# Mutating a minibinder against a Lachnospiraceae glycerophosphotransferase

The target was CDP-glycerol--glycerophosphate glycerophosphotransferase from Lachnospiraceae, possibly a single domain of it: MPRNDLLINGQRSDIRKKVLEHFQLPEDQHLLIYAPTYRENKAVADYSFDTSAVKQALSQRFGGNWSILFRCHYYLVEEARNLNSDYINASDYPDMQELLYASDILITDYSSSIWDFSFTKRPCFLYATDLDDYEISQGFYTDIHTWPFPLAENNQELLDNILCFDQNLYLHAIQKHHQDLHSFEHGTACQQVLNYIKKTS

The starting design was an 80-residue minibinder: SSWDELLTPDEMRKAAYLAQMRRQRKFPGPRRWRAMARAVVEAVVAGDAEEVRRVVLDFIRDNPEYREDLEEIRRIVESQ

Computed backbone of the complex, before any changes:
Amino acid sequence: MPRNDLLINGQRSDIRKKVLEHFQLPEDQHLLIYAPTYRENKAVADYSFDTSAVKQALSQRFGGNWSILFRCHYYLVEEARNLNSDYINASDYPDMQELLYASDILITDYSSSIWDFSFTKRPCFLYATDLDDYEISQGFYTDIHTWPFPLAENNQELLDNILCFDQNLYLHAIQKHHQDLHSFEHGTACQQVLNYIKKTS
Amino acid sequence: SSWDELLTPDEMRKAAYLAQMRRQRKFPGPRRWRAMARAVVEAVVAGDAEEVRRVVLDFIRDNPEYREDLEEIRRIVESQ
């Protein structure tokens, strides 16, 4: 597993304090990191979500006060400056690992780094408004539909996923996903999925 | 069936979570399953436990082939 140092909790307190001080945030502030991947063909406006509504949903579900750190490719920083969003630009922060380690929740799209964050047992959400176009450009169906992270293709789905989130079911889904991959390697999971579809259609 | 019982707000939220995870797999159940999942999420957000119960019980009555899937969700919730 890449970046195993994300699992070492003993250093997190110092790193979190450093990140909060850098952004001039209170010690008890909760951090959502939004780190989408850059794609040339995605409209810049489609990277945005309703930050006020998301912060309200986070406070309702998890308590506390929330800040959104936005970390993106420099092309997105220039265009995103013109968007009306209540987030903190974290794209110039030197160390991405420190941002991830300090953050309480991750939102991303197609990045496999969501798996590294999930080992901290902290919540992960997928926000992929261009999913249909992305799958067309790849020429095949992506695996993110089967991932154990709640997937949202629009702002309302993101809010719903935050509000209904359950930590124990989340951890169970991660464990089940790993077990299913093992079974799939032995050829049984695919047939089980097909049988399930026939049963439910 | 234990589906006759009134769901607590916590159970409603967990059911909505599982329904959304099921919807996203693209090997979805039929259109009716997706509609039920949406209705459950809406009722949980509204805090309407009676609506959640009604939606689930109506779905099971009208679509008995999904009973086993709903019982799996219940078992997971109860094991927490």
């Amino acid at each position: 597993m890449p970046r195993n140092d994300l699992l070492i909790n003993g250093q997190r307190s110092d790193i979190r304090k450093k990140v909060l001080e850098h952004f001039q945030l209170p010690e008890d502030q909760h951090l959502l990191i939004y780190a989408p991947t850059y794609r040339e063909n995605k409209a810049v406006a489609d990277y945005s979500f309703d930050t006020s509504a998301v912060k309200q949903a986070l406070s309702q579900r998890f308590g506390g006060n929330w800040s959104i750190l936005f970390r993106c490719h420099y092309y997105l920083v220039e265009e995103a400056r013109n968007l009306n969003s209540d987030y903190i630009n974290a794209s110039d922060y030197p160390d991405m690992q420190e941002l991830l380690y300090a953050s309480d929740i991750l939102i991303t799209d197609y990045s496999s780094s969501i798996w590294d964050f999930s080992f901290t047992k902290r919540p992960c959400f997928l926000y992929a408004t261009d999913l249909d176009d992305y799958e067309i450009s790849q020429g095949f169906y992506t695996d993110i539909h089967t991932w154990p992270f709640p997937l949202a293709e629009n702002n309302q789905e993101l809010l719903d996923n935050i509000l209904c989130f359950d930590q124990n079911l989340y951890l169970h889904a991660i464990q089940k996903h790993h077990q299913d991959l093992h079974s799939f390697e032995h050829g049984t999971a695919c047939q089980q999925v097909l049988n399930y579809i026939k049963k439910t259609s | 069936s234990s589906w006759d019982e009134l769901l607590t707000p916590d159970e409603m939220r967990k059911a909505a979570y599982l329904a959304q995870m099921r919807r996203q797999r693209k090997f979805p159940g039929p259109r009716r399953w997706r509609a039920m999942a949406r209705a459950v999420v809406e009722a949980v957000v509204a805090g309407d436990a009676e609506e959640v119960r009604r939606v689930v019980l109506d779905f099971i009555r009208d679509n008995p082939e999904y009973r086993e899937d709903l019982e799996e969700i219940r078992r997971i919730v109860e094991s927490q």

The site considered here lay mostly between target residues 144 and 170, where helices alternate with loops and acidic side chains mix with nonpolar ones. The starting design had no reliably predicted position on the target. Each candidate was compared with the baseline, the best design up to that point. All structures and outcomes below came from computation, and none was checked by experiment.

## p.Ala16Gln

Ala16, in the binder's first helix, had no assignable contacts when it was changed to the longer, polar glutamine. The candidate ranked worse. Its placement remained uncertain, so no interaction could be blamed.

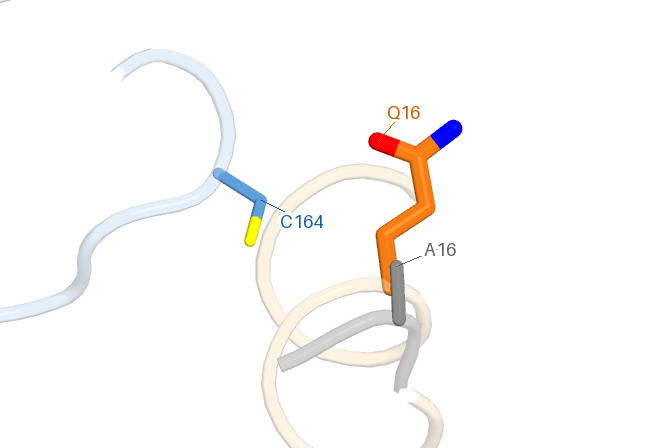
The p.Ala16Gln mutation near target Cys164, with the old side chain gray, the new one orange and target residues blue. Only one of the repeated predictions is pictured each time, with dashes for its possible hydrogen bonds; the text goes by what most predictions agree on, which may be fewer bonds.

## p.Leu18Pro

Proline replaced Leu18, another first-helix residue without a known partner. This was predicted to weaken binding, and the binder still lacked a defined position. Proline cannot donate a backbone hydrogen bond and may have disturbed the helix.

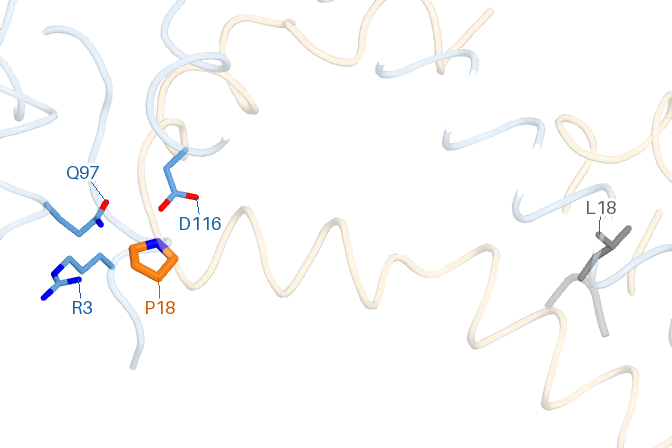
The p.Leu18Pro mutation with target Arg3, Gln97 and Asp116, the old binder overlaid on the new pose.

## p.Gln24Glu

Farther along that helix, Gln24, also without established contacts, exchanged its neutral amide for a carboxylate. The candidate came out behind in the prediction. No dependable interface emerged to explain why.

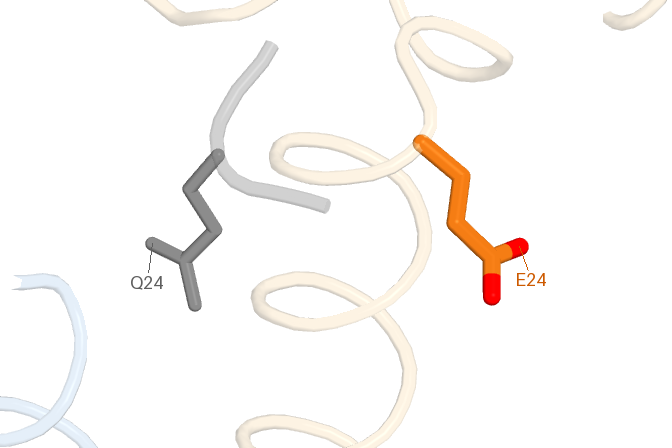
The p.Gln24Glu mutation, the old binder overlaid on the new pose, with no target residue close enough to draw.

## p.Arg13Glu

Glutamate reversed the charge of first-helix Arg13, whose partners were likewise unknown. The mutation was predicted to impair binding. With neither version securely docked, the cause stayed open.

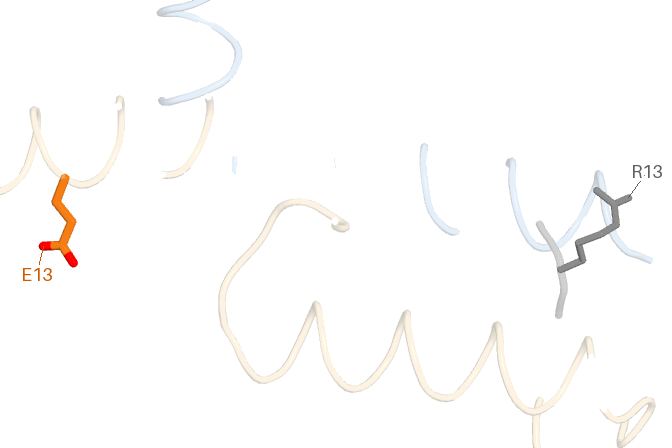
The p.Arg13Glu mutation, the old binder superposed on the new pose, with no target residue in drawing range.

## p.Arg13Phe

The same arginine was next changed to phenylalanine, which is aromatic and uncharged. This candidate ranked worse and remained unplaced. Both replacements had removed a positive charge, a tentative clue to what the position needed.

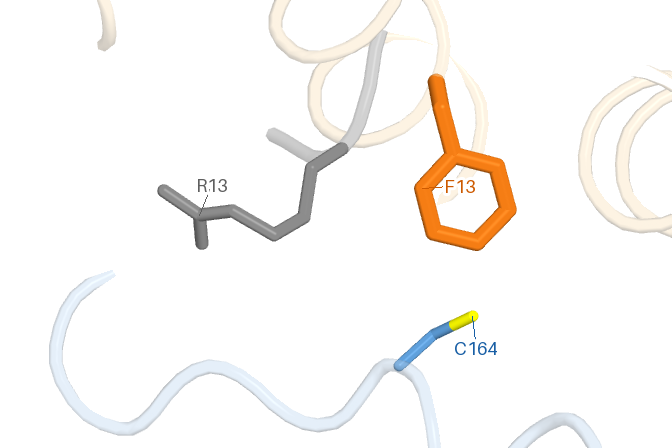
The p.Arg13Phe mutation near target Cys164, the old binder overlaid on the new pose.

## p.Gln24Leu

Leucine offered roughly the bulk of the still unplaced Gln24 without its polar tip. It was predicted to destabilize the complex. The model gave no trustworthy contacts from which to draw a reason.

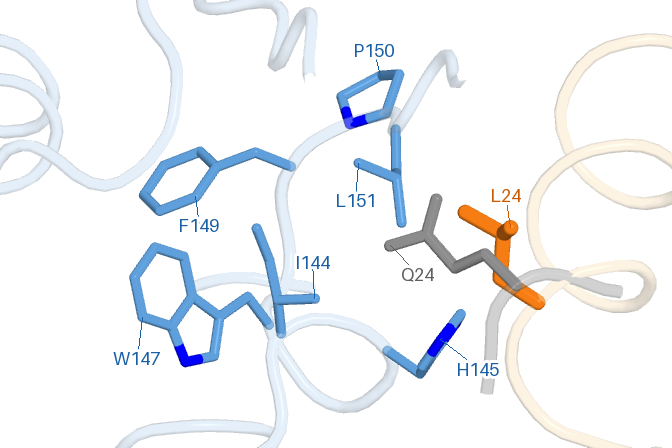
The p.Gln24Leu mutation beside target Ile144, His145, Trp147 and Phe149 to Leu151.

## p.Lys14Asn

Lys14, in the first helix and with no identified partner, became the shorter, neutral asparagine. The candidate fell behind in the prediction, its docking unresolved. Asparagine's poor helix-forming tendency may have contributed.

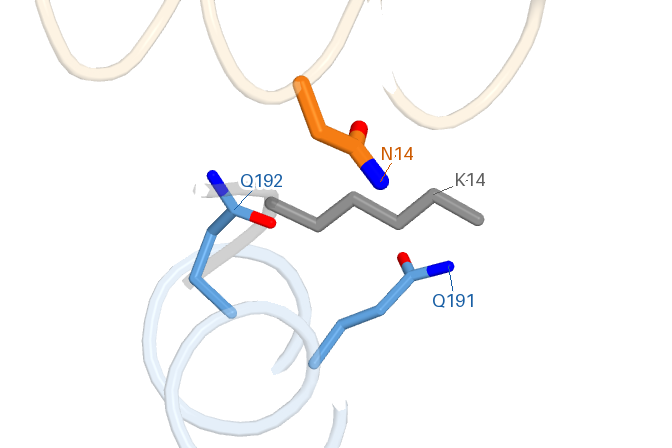
The p.Lys14Asn mutation with target Gln191 and Gln192, the old binder overlaid on the new pose.

## p.Arg23Tyr

Tyrosine replaced Arg23, a first-helix residue with no assignable contacts, putting an aromatic ring where a positive charge had been. The candidate ranked far better and became the baseline.

The binder now had a defined position, with its first helix against the site. Yet Tyr23 itself made no consistent contact with the target, so the contacts did not explain the gain. It may have acted indirectly, by favoring a binder conformation that presented its neighbors well.

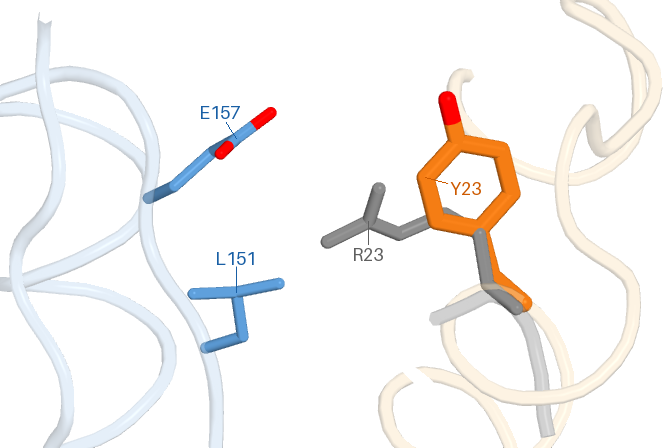
The p.Arg23Tyr mutation with target Leu151 and Glu157.

## p.Ala37Ile

On the baseline carrying Tyr23, second-helix Ala37 had no lasting contact with the target. Changing it to isoleucine was predicted to destabilize the complex severely, and the defined pose disappeared. The bulky, branched side chain may have disrupted the binder's own packing.

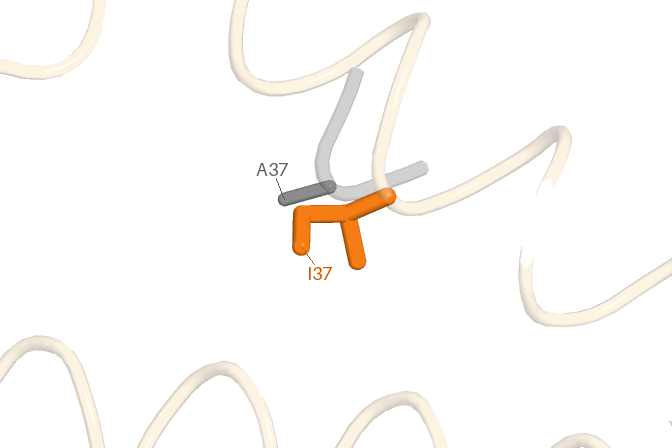
The p.Ala37Ile variant placed on the earlier design's pose, with no target residue close enough to draw.

## p.Gln24Asp

Binder Gln24 now hydrogen-bonded to the backbone of target His145, Trp147, Phe149 and Leu151, and rested against His145 and Leu151. With aspartate in its place, the candidate ranked far worse and could not be positioned reliably.

A glutamine amide both donates and accepts hydrogen bonds, which suits exposed loop backbone. Aspartate is shorter and normally only accepts them. Loss of the donor would also fit the earlier glutamate and leucine results.

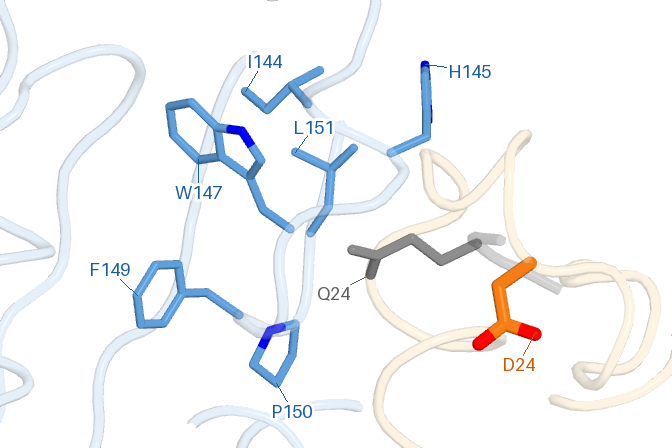
The p.Gln24Asp variant on the earlier design's pose, beside target His145, Trp147, Phe149 and Leu151.

## p.Lys14Phe

Binder Lys14, which lay against target Asp166 and Leu169, was changed to phenylalanine. This was predicted to weaken binding greatly, and no dependable pose remained. Lysine probably suited this mixed surface by offering a flexible hydrocarbon stem to the leucine and a positive charge near the aspartate. Neither phenylalanine nor asparagine offers that combination.

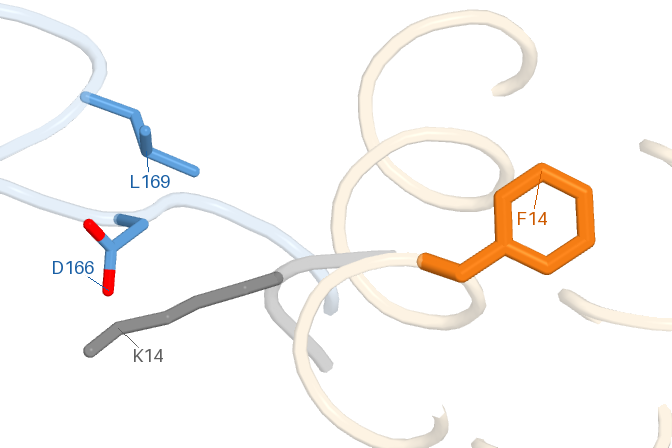
The p.Lys14Phe variant on the earlier design's pose, with target Asp166 and Leu169.

## p.Arg13Met

Binder Arg13 formed a salt bridge with target Asp166, hydrogen-bonded to the Phe165 backbone, and touched Arg61, Cys164 and Asp166. It also sat close to the like charge of Arg61. The candidate carrying methionine, long but neutral, came out far behind in the prediction.

Met13 retained only the Cys164 contact. Elsewhere, binder Phe27 gained contact with target Tyr141, while binder Val45 lost target Leu163. Arginine's polar interactions apparently outweighed any repulsion from Arg61.

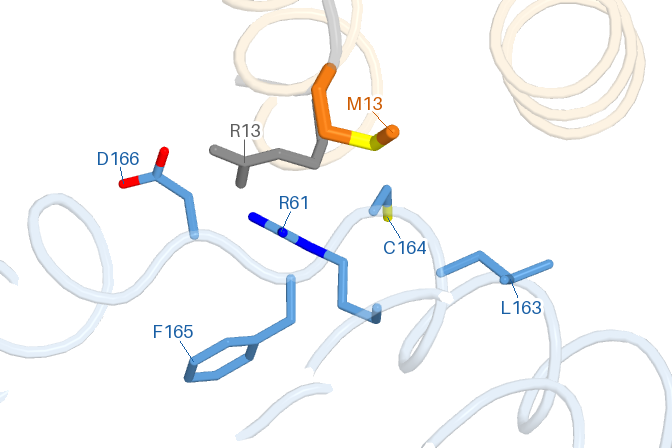
The p.Arg13Met mutation among target Arg61 and Leu163 to Asp166.

## p.Gln24Leu with Tyr23 present

Leucine was tried again at position 24, now that the glutamine was bonded to the target backbone between His145 and Leu151. It was predicted to impair binding sharply, and the binder lost its defined placement. Leucine's side chain cannot form hydrogen bonds, so filling the space was evidently not enough.

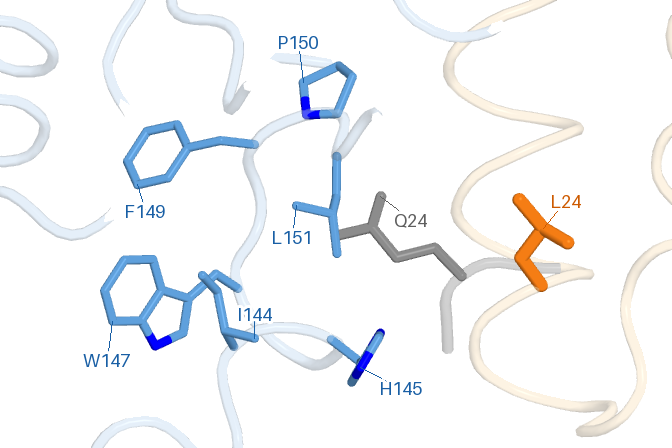
The p.Gln24Leu variant on the earlier design's pose, beside target Ile144, His145, Trp147 and Phe149 to Leu151.

## p.Gln20Arg

First-helix Gln20 only grazed target Asp160 and Asn161. Replacing it with arginine was predicted to strengthen binding, and the baseline became p.Gln20Arg/p.Arg23Tyr.

Arg20 lay against target Glu157 and formed a salt bridge with it, while hydrogen-bonding to Asn161 and the Leu151 backbone. Binder Gln24 also gained contact with target Pro150. Arginine's reach and charge probably let an underused position engage both the acidic helix and the adjoining loop.

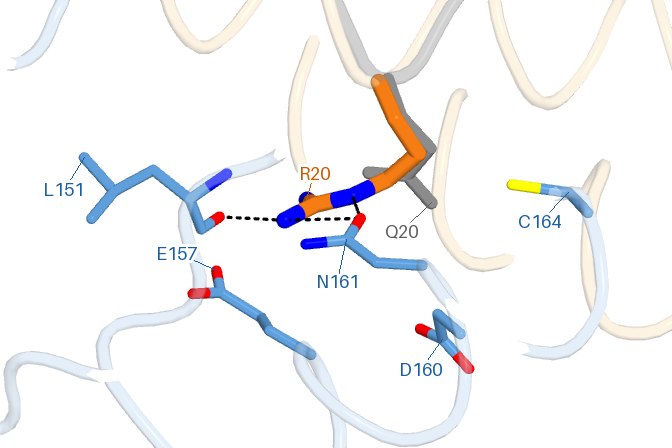
The p.Gln20Arg mutation with target Leu151, Glu157, Asp160, Asn161 and Cys164.

## p.Met21Arg

The neighboring binder residue, Met21, nestled against target Pro148 and Pro150. With arginine here, the candidate ranked far worse and had no reliable pose. Proline rings present a nonpolar surface, which likely suited methionine but offered little to compensate a charge.

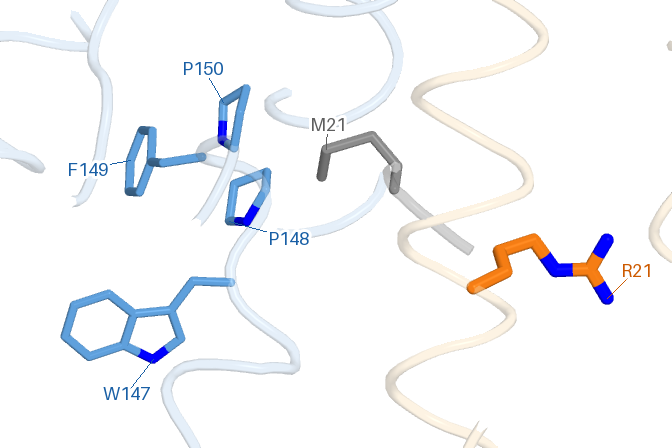
The p.Met21Arg variant on the earlier design's pose, beside target Trp147 to Pro150.

## p.Arg34Lys

Second-helix Arg34, which formed a salt bridge with target Glu157, was changed to lysine. The ranking was essentially unchanged, and the baseline kept arginine. Lys34 preserved the bridge, although binder Gln24 lost its contact with target Pro150. Either positive side chain seemed adequate.

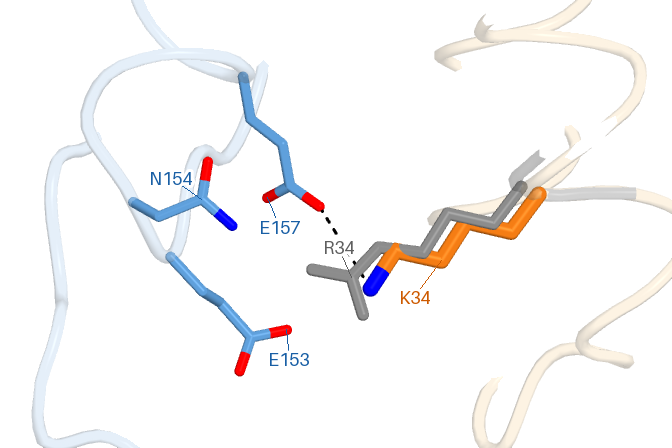
The p.Arg34Lys mutation with target Glu153, Asn154 and Glu157.

## p.Arg13Asp

Binder Arg13 still paired with target Asp166, bonded to the Phe165 backbone and touched Arg61 and Cys164. Aspartate in its place was predicted to destabilize the complex greatly, leaving the docking uncertain. A negative charge might have complemented Arg61, but would also have faced Asp166. Like glutamate, phenylalanine and methionine, aspartate lacked the positive, hydrogen-donating tip that this position seemed to need.

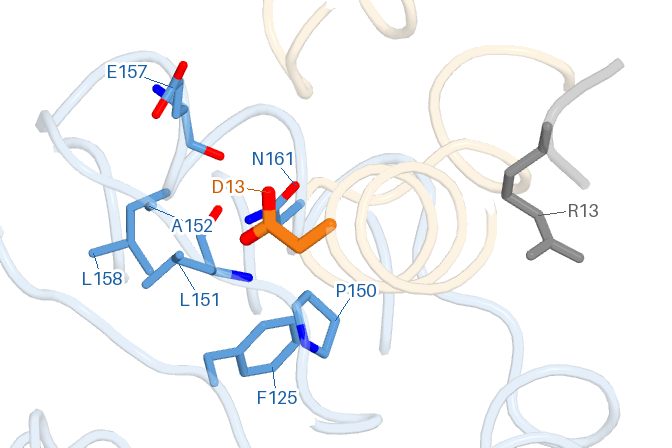
The p.Arg13Asp variant on the earlier design's pose, with target residues including Phe125, Leu151, Glu157 and Asn161.

## p.Ala16Arg

Binder Ala16, which sat against target Cys164, was enlarged to arginine. The candidate finished far behind in the prediction and could not be docked with confidence. There was probably little room here, consistent with the earlier glutamine result.

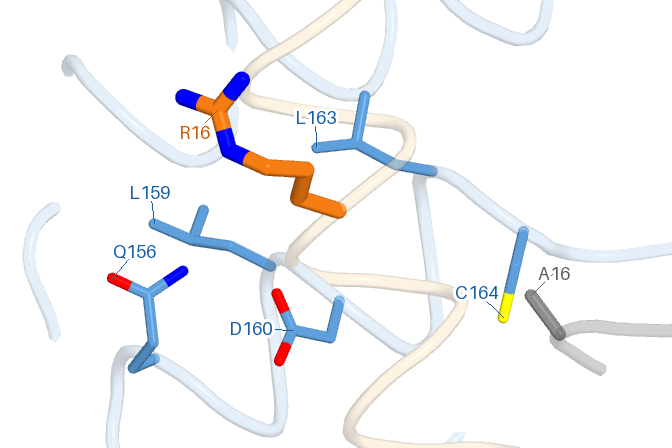
The p.Ala16Arg variant on the earlier design's pose, with target Gln156, Leu159, Asp160, Leu163 and Cys164.

## The resulting design

The best design was p.Gln20Arg/p.Arg23Tyr, which ranked far better than the start and had a confidently predicted interface: SSWDELLTPDEMRKAAYLARMRYQRKFPGPRRWRAMARAVVEAVVAGDAEEVRRVVLDFIRDNPEYREDLEEIRRIVESQ

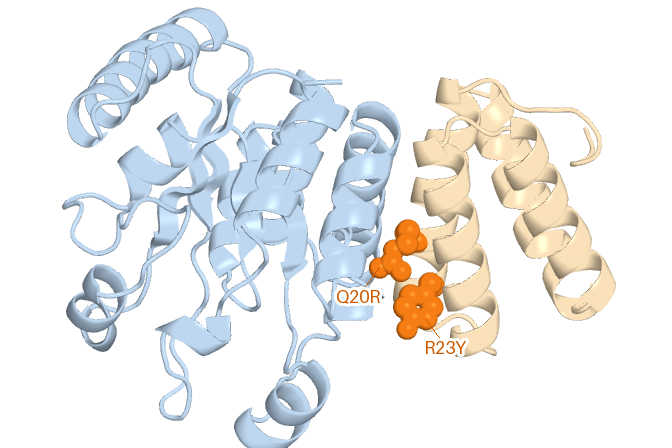
The final complex, with the target pale blue, the binder pale orange and side chains that differ from the start as orange spheres.

## What the predictions favored at this site

The binder's first helix carried most of the interface. The predictions favored Arg13 for target Asp166 and the Phe165 backbone, Lys14 beside Asp166 and Leu169, and Arg20 for Glu157 and Asn161. They also favored small Ala16 against target Cys164, nonpolar Met21 against Pro148 and Pro150, and the Gln24 amide for the loop backbone. Tyr23 brought the largest predicted gain despite having no steady target contact.

In the second helix, position 34 accepted arginine or lysine opposite target Glu157. Other modelled contacts were not probed in the docked design, including binder Tyr17 against target Cys164, Phe165, Leu169 and Tyr170, binder Leu18 against Leu169, the salt bridge from binder Arg38 to Asp160, and binder Val45 against Leu163.

The predictions argued against removing the positive charge at binder positions 13 or 14, enlarging Ala16 or Ala37, putting proline at 18, charging position 21, or replacing Gln24. Added positive charge was favored where it met an acidic partner, but not against the target's nonpolar patches.